User: What is the target, and where does the binder sit?

Target: MISQVRDKVRKFLKETLEAEGEVRVVEIDKTNDGWEAIAEVAEINQYLATIKPEYRVFEKRLYTVKLNSDLEVSSYRQGGGGEKAREE

Starting minibinder: GLSIPDTDFAAMDNQGLFEALNELRPRLTIETVAEIARRAAPEHREFIYHQGVYLMRYAFSRRNPDRGVAGVARKGDEEAIRALRALVQ

The predicted pose of the binder on its target:
């Protein structure tokens, strides 16, 4: 179920990244071994926040999350931009 | 290069300025950053210097991959920020 995959990915990324910003799943694909999802996560820019508290801003980053057929997360990585460049 | 968009920088907060500078990233220069800082609200100028210099340093690293970015880049950041303050004053 695609909606179950989306919800698991959102929860996983919120918890794993301790994200204070929005997690938005932008792509879900069925794979031979389960599922693969791409999510956009709003995260605090740590460099700027370290300089001054009022420099706290959100930066959007892409993550790829893989799930097995039991809807358990098996791995994740930061990235997904190379796949966008290829689609041009 | 690219001309600075006719956006109301004076009305932007740090989040808006962060996003605007990121969109100009490929062609940011000291002069472009200084001009944006002149147009922005004065209380956001230091933020603009820090983010602008970071983005210019990142572009430099991509063009010169054999060079490190650690402590040496940090010293260059302070010098660049000082130059921006002088240009904007």
């Amino acid at each position: 179920m695609i909606s179950q995959v989306r919800d698991k990915v959102r929860k996983f990324l919120k918890e794993t990244l301790e994200a204070e910003g929005e997690v938005r799943v932008v792509e879900i694909d069925k794979t031979n071994d389960g599922w693969e999802a791409i999510a956009e996560v709003a995260e605090i820019n740590q460099y700027l926040a370290t300089i001054k508290p009022e420099y706290r801003v959100f930066e959007k980053r892409l993550y790829t999350v893989k799930l097995n057929s039991d809807l358990e997360v098996s791995s994740y990585r930061q990235g997904g931009g190379g796949e966008k460049a290829r689609e041009e | 290069g690219l001309s600075i968009p006719d956006t109301d920088f004076a009305a932007m907060d740090n989040q808006g300025l962060f996003e605007a500078l990121n969109e100009l990233r490929p062609r940011l220069t000291i002069e472009t950053v200084a001009e944006i800082a002149r147009r922005a609200a004065p209380e956001h100028r230091e933020f603009i210097y820090h983010q602008g210099v970071y983005l210019m340093r990142y572009a430099f690293s991509r063009r010169n991959p054999d060079r490190g970015v650690a402590g040496v880049a940090r010293k260059g950041d302070e010098e660049a920020i000082r130059a921006l303050r002088a240009l904007v004053q």

Model: It is a gas vesicle protein from the Patescibacteria group, possibly just one domain. The site spans helical Y47, L48, I51, E54 and Y55, loop residue V57, and strand residues F58 and E59. The binder meets it with its first and third helices. All structures and outcomes here come from computation, not measurement.

User: The first step is E19N/P65E, in binder helices 1 and 4, where neither residue has a steady contact. How should it rank against the start?

Model: Above it in predicted binding, so it becomes the incumbent. The pose shifts and N19 grazes target F58. E65 rests on target N45, hydrogen-bonds to the Q46 backbone and forms a salt bridge with R61, though near the like-charged E59. These links probably help, but neither replacement is tested alone.

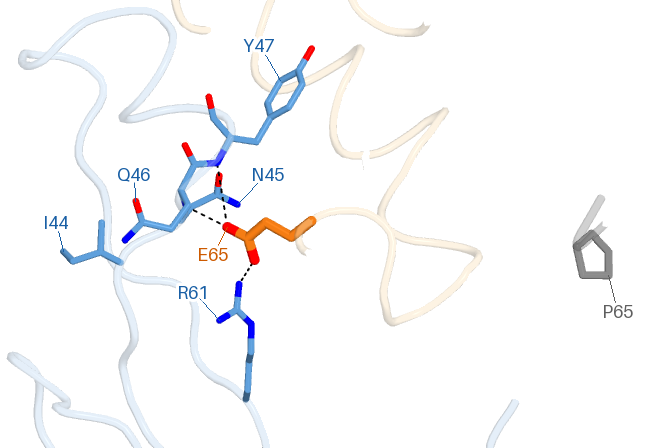
P65E near target N45, Q46 and R61, with the old binder laid onto the new pose; old side chains are gray, new ones orange and target residues blue. Each close-up shows one of several predicted models, with close polar atoms joined by dashes; some don't hold up in repeat predictions, and the text doesn't count them.

User: Binder Q15, in helix 1, lies against target V57 and F58 and bonds to the F58 backbone; E65 pairs with target R61. Briefly, Q15R/E65H and binding?

Model: Predicted to impair it severely. No reliable pose emerges. Histidine lacks glutamate's negative charge, and arginine may fit the backbone bond poorly.

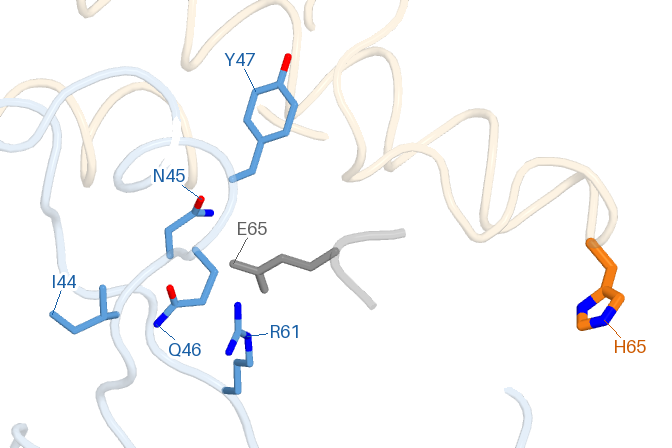
E65H laid onto the earlier pose, near target N45, Q46 and R61.

User: Binder F18, in helix 1, covers target L48, V57 and E59; R74, in helix 5, skims target Y47, T50 and I51. Would F18M/R74K, if built, beat the incumbent?

Model: Probably not; it is predicted to fall short. M18 loses target L48, K74 makes no lasting contact, and binder Y54 loses its hydrogen bond to target N45. Methionine may cover the patch less fully than phenylalanine.

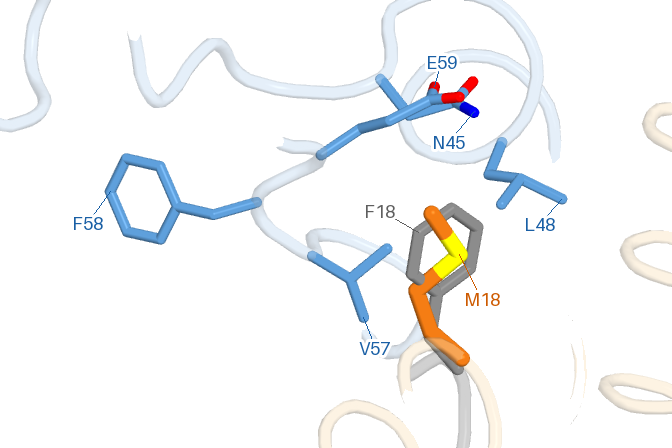
F18M beside target L48, V57 and E59.

User: Q15R/R62T replaces the binder's link to target F58 and a helix 4 arginine near the like-charged target R86. Where does it rank?

Model: Far below the incumbent, as modelled. The pose is uncertain, so any benefit from removing that repulsion is hidden.

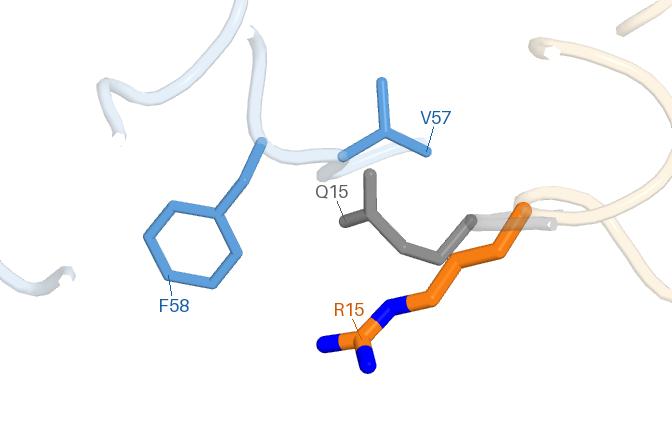
Q15R beside target V57 and F58.

User: Binder E46, in helix 3, grazes target Y55, and R74 skims the target helix. What does E46H/R74S do to binding?

Model: It is predicted to impair it. H46 still grazes Y55, while S74 loses contact. Binder Y54 and E65 lose their bonds to target N45 and Q46. Arginine's light touch may help seat the binder.

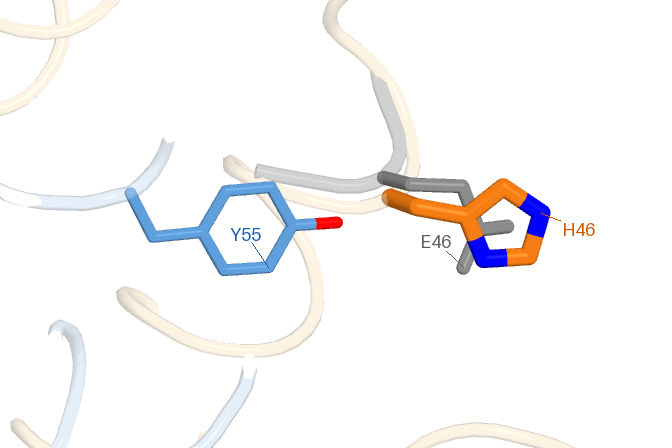
E46H beside target Y55.

User: Binder Q15 and E65 bond to the backbone at target F58 and Q46. Would Q15E/E65D beat the incumbent?

Model: Probably not; it is expected to fall far short. E15 only brushes target V57, D65 disengages, and binder Y54's bond to target N45 goes. Glutamate's side chain cannot donate a hydrogen bond as glutamine's can, and aspartate may be too short.

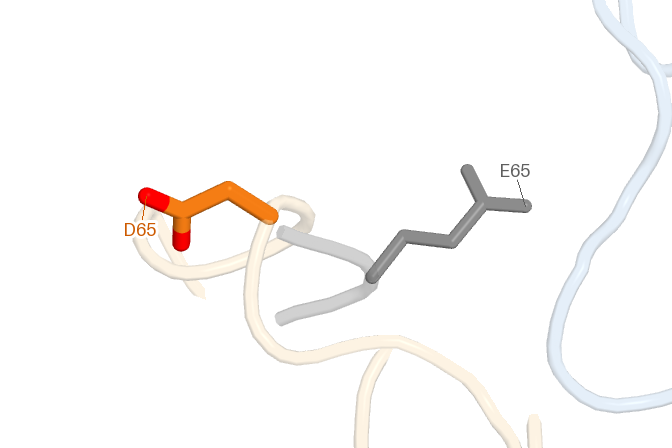
E65D, with the old binder laid onto the new pose and no target residue close enough to draw.

User: Binder N14, in helix 1, bonds to the target E54 backbone, and R62 sits near target R86. How does N14V/R62L rank?

Model: Far below the incumbent in the predictions. The pose moves, V14 leans on target V57, and L62 has no steady partner. Binder Y54 loses its bonds to target N45 and E59. Valine's packing may be a poor trade for a hydrogen bond, though R62L could also be responsible.

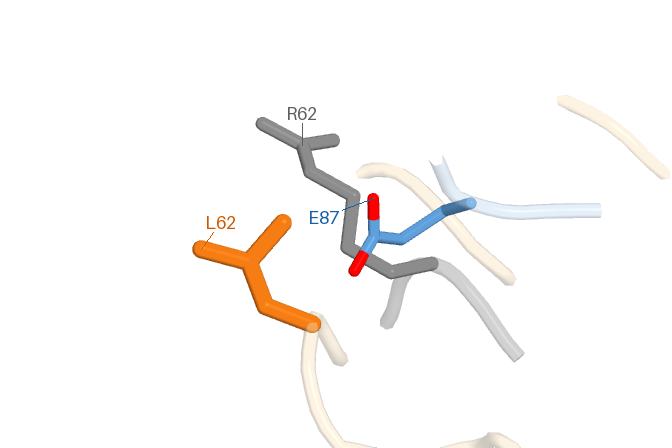
R62L near target E87, with the old binder laid onto the new pose.

User: Binder N19 grazes target F58, and E65 reaches target N45, Q46 and R61. Briefly, N19Q/E65D?

Model: It impairs predicted binding. Neither new residue holds a contact. Aspartate again keeps the charge but loses the salt bridge, suggesting that reach matters.

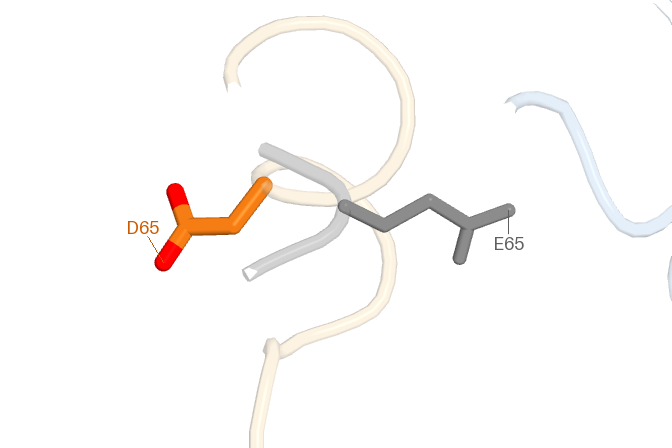
E65D, with the old binder laid onto the new pose and no target residue near enough to show.

User: Binder H50, in helix 3, rests on target I51 and Y55, and Q15 bonds to target F58. Would Q15L/H50W beat the incumbent?

Model: Probably not; it is predicted to trail badly. W50 adds target Y47, but L15 only skims V57 and F58. The pose shifts, and binder Y54 loses its bonds to target N45 and E59. The larger ring apparently cannot make up for the lost bonds.

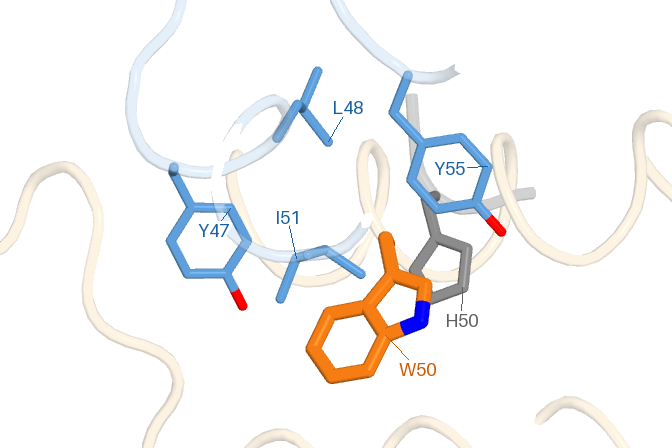
H50W beside target Y47, I51 and Y55.

User: F18M/R62T changes the binder's ring over target L48 and its arginine near target R86. Its rank?

Model: Far below the incumbent, by prediction. M18 again misses L48, T62 has no steady contact, and binder Y54 and E65 lose their bonds to target N45 and Q46. The drop exceeds that of F18M/R74K, hinting that R62 is useful despite its neighbour's charge.

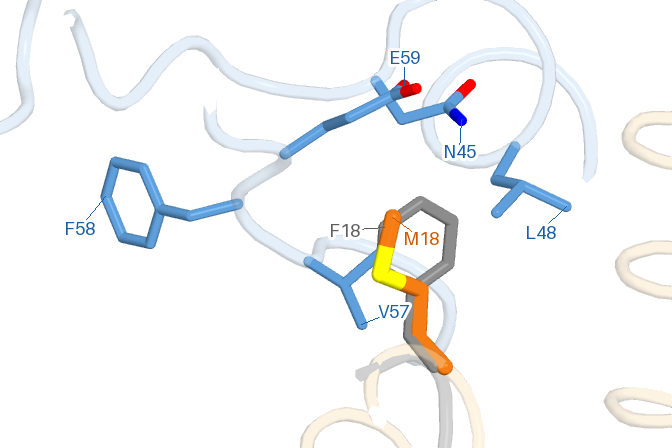
F18M near target L48, V57 and E59.

User: Again take binder Q15, on target V57 and F58, and R62, near target R86. What does Q15W/R62N do?

Model: It sharply impairs predicted binding, leaving no dependable pose. Tryptophan may be too bulky to replace glutamine, but the two replacements cannot be separated.

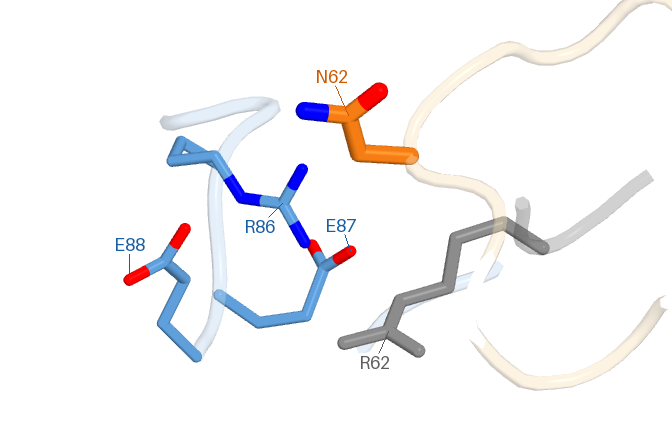
R62N laid onto the earlier pose, near target R86, E87 and E88.

User: Binder F18 covers target L48, V57 and E59, and N19 brushes F58. Would F18R/N19R beat the incumbent?

Model: Probably not; it is modelled as far weaker, without a trustworthy pose. Two positive charges probably suit this largely hydrophobic patch poorly.

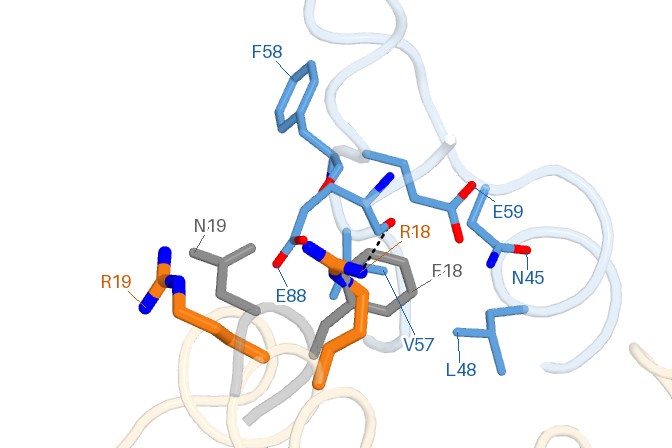
F18R/N19R near target L48, V57, F58 and E59.

User: Binder Q15 bonds to target F58, and R74 skims target Y47, T50 and I51. Where does Q15F/R74Y rank?

Model: Far below the incumbent in predicted binding, with the pose unresolved. Phenylalanine cannot supply glutamine's hydrogen bond, which may be the reason; Y74's share is unclear.

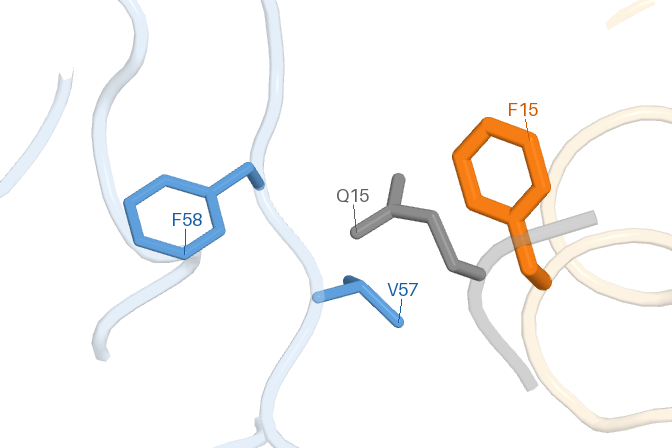
Q15F beside target V57 and F58.

User: Binder A41, in a loop, has no steady contact; Q51, in helix 3, grazes target L48. Briefly, A41K/Q51K?

Model: Predicted to impair binding greatly. K41 stays unengaged, while K51 presses on L48. The pose shifts: binder F18 gains target N45, but Y54 loses it and its bond to target E59. A long side chain at 51 may push the binder out of place.

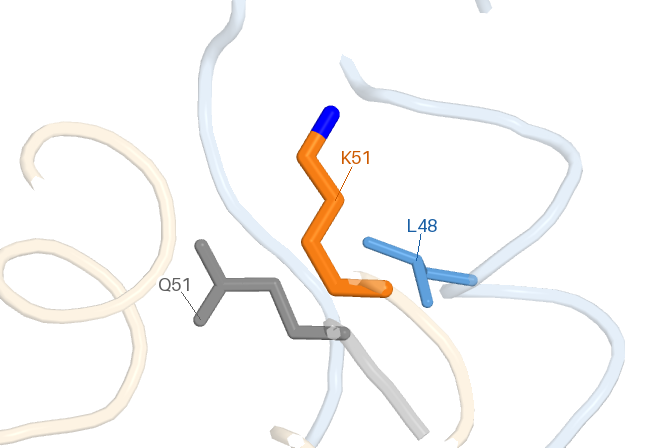
Q51K beside target L48.

User: Binder N19 grazes target F58, and R25, in a loop, grazes target E59. Would N19I/R25N beat the incumbent?

Model: Probably not; it is expected to fall short. Both light contacts vanish, the pose moves, and binder Y54 loses its bonds to target N45 and E59. These peripheral residues may help set the orientation.

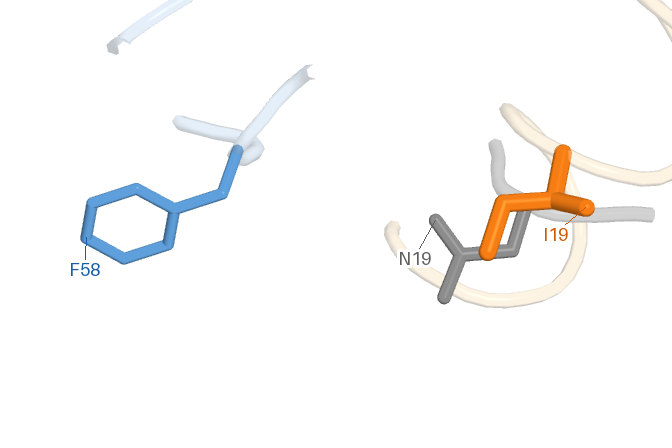
N19I near target F58.

User: A41D/Q51A changes the binder's unengaged loop alanine and its glutamine grazing target L48. How does it rank?

Model: Above the incumbent in predicted binding, and it takes over. D41 has no steady contact and A51 still grazes L48. Binder R62 gains a backbone hydrogen bond with target Q78, and E65 no longer sits near target E59. A smaller residue at 51 may allow better seating, though D41 could contribute.

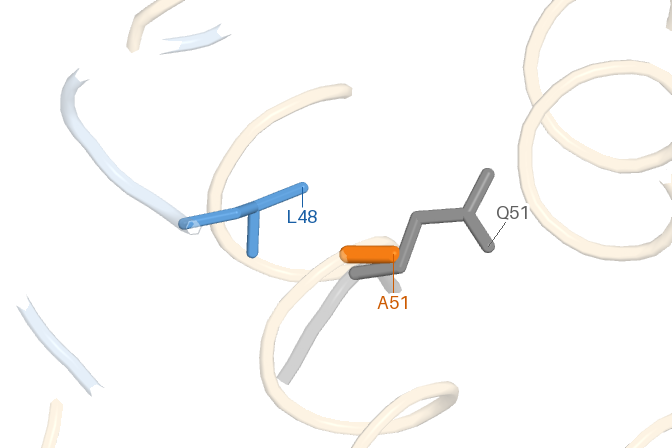
Q51A beside target L48.

User: Binder F18 covers target L48, V57 and E59, and A51 brushes L48. What does F18Y/A51M do?

Model: It impairs predicted binding. M51 packs against L48, Y18 loses it, and the pose shifts. Binder R62 loses its salt bridge to target E43 and its bond with Q78, and E65 stops packing on target Q46. Crowding around L48 is a plausible cause.

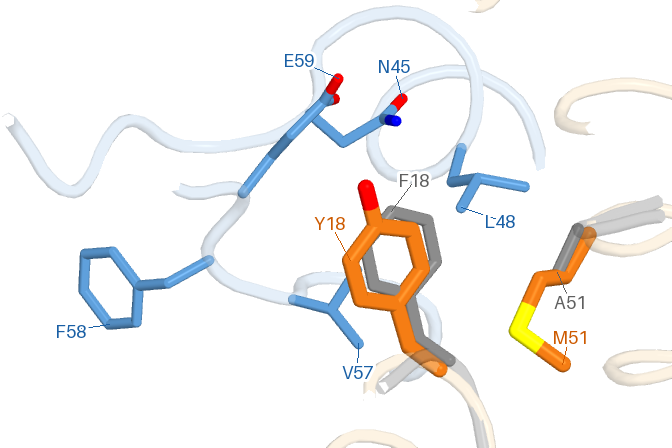
F18Y/A51M near target L48, V57 and E59.

User: Which design is best overall, and what does this target want?

Model: The best carries E19N/A41D/Q51A/P65E. It has a confidently modelled interface and is predicted to bind far better than the start.

Final sequence: GLSIPDTDFAAMDNQGLFNALNELRPRLTIETVAEIARRADPEHREFIYHAGVYLMRYAFSRRNEDRGVAGVARKGDEEAIRALRALVQ

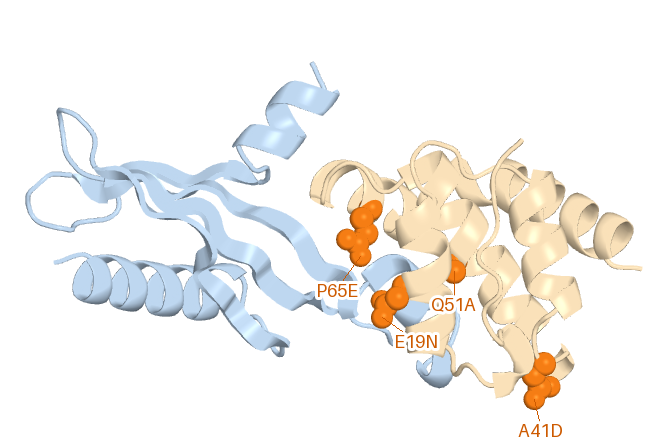
The final complex, with the target pale blue, the binder pale orange and side chains differing from the start as orange spheres.

The predictions favor a hydrophobic centre, with binder F18 and F47 over target L48 and V57, H50 on target I51 and Y55, and Y54, Y58 and V69 against target Y47. Around it they favor polar side chains: binder N14 and Q15 bonding to the backbone at target E54 and F58, Y54 to target E59, and D77 to target Y47. Long charged residues suit helix 4, where binder R62 pairs with target E43 and E65 with target R61.

They favor a small residue at binder position 51 and disfavor long ones there, along with shortening E65 or replacing Q15, F18 or R62. Since every step pairs two replacements, these preferences for individual positions remain inferences.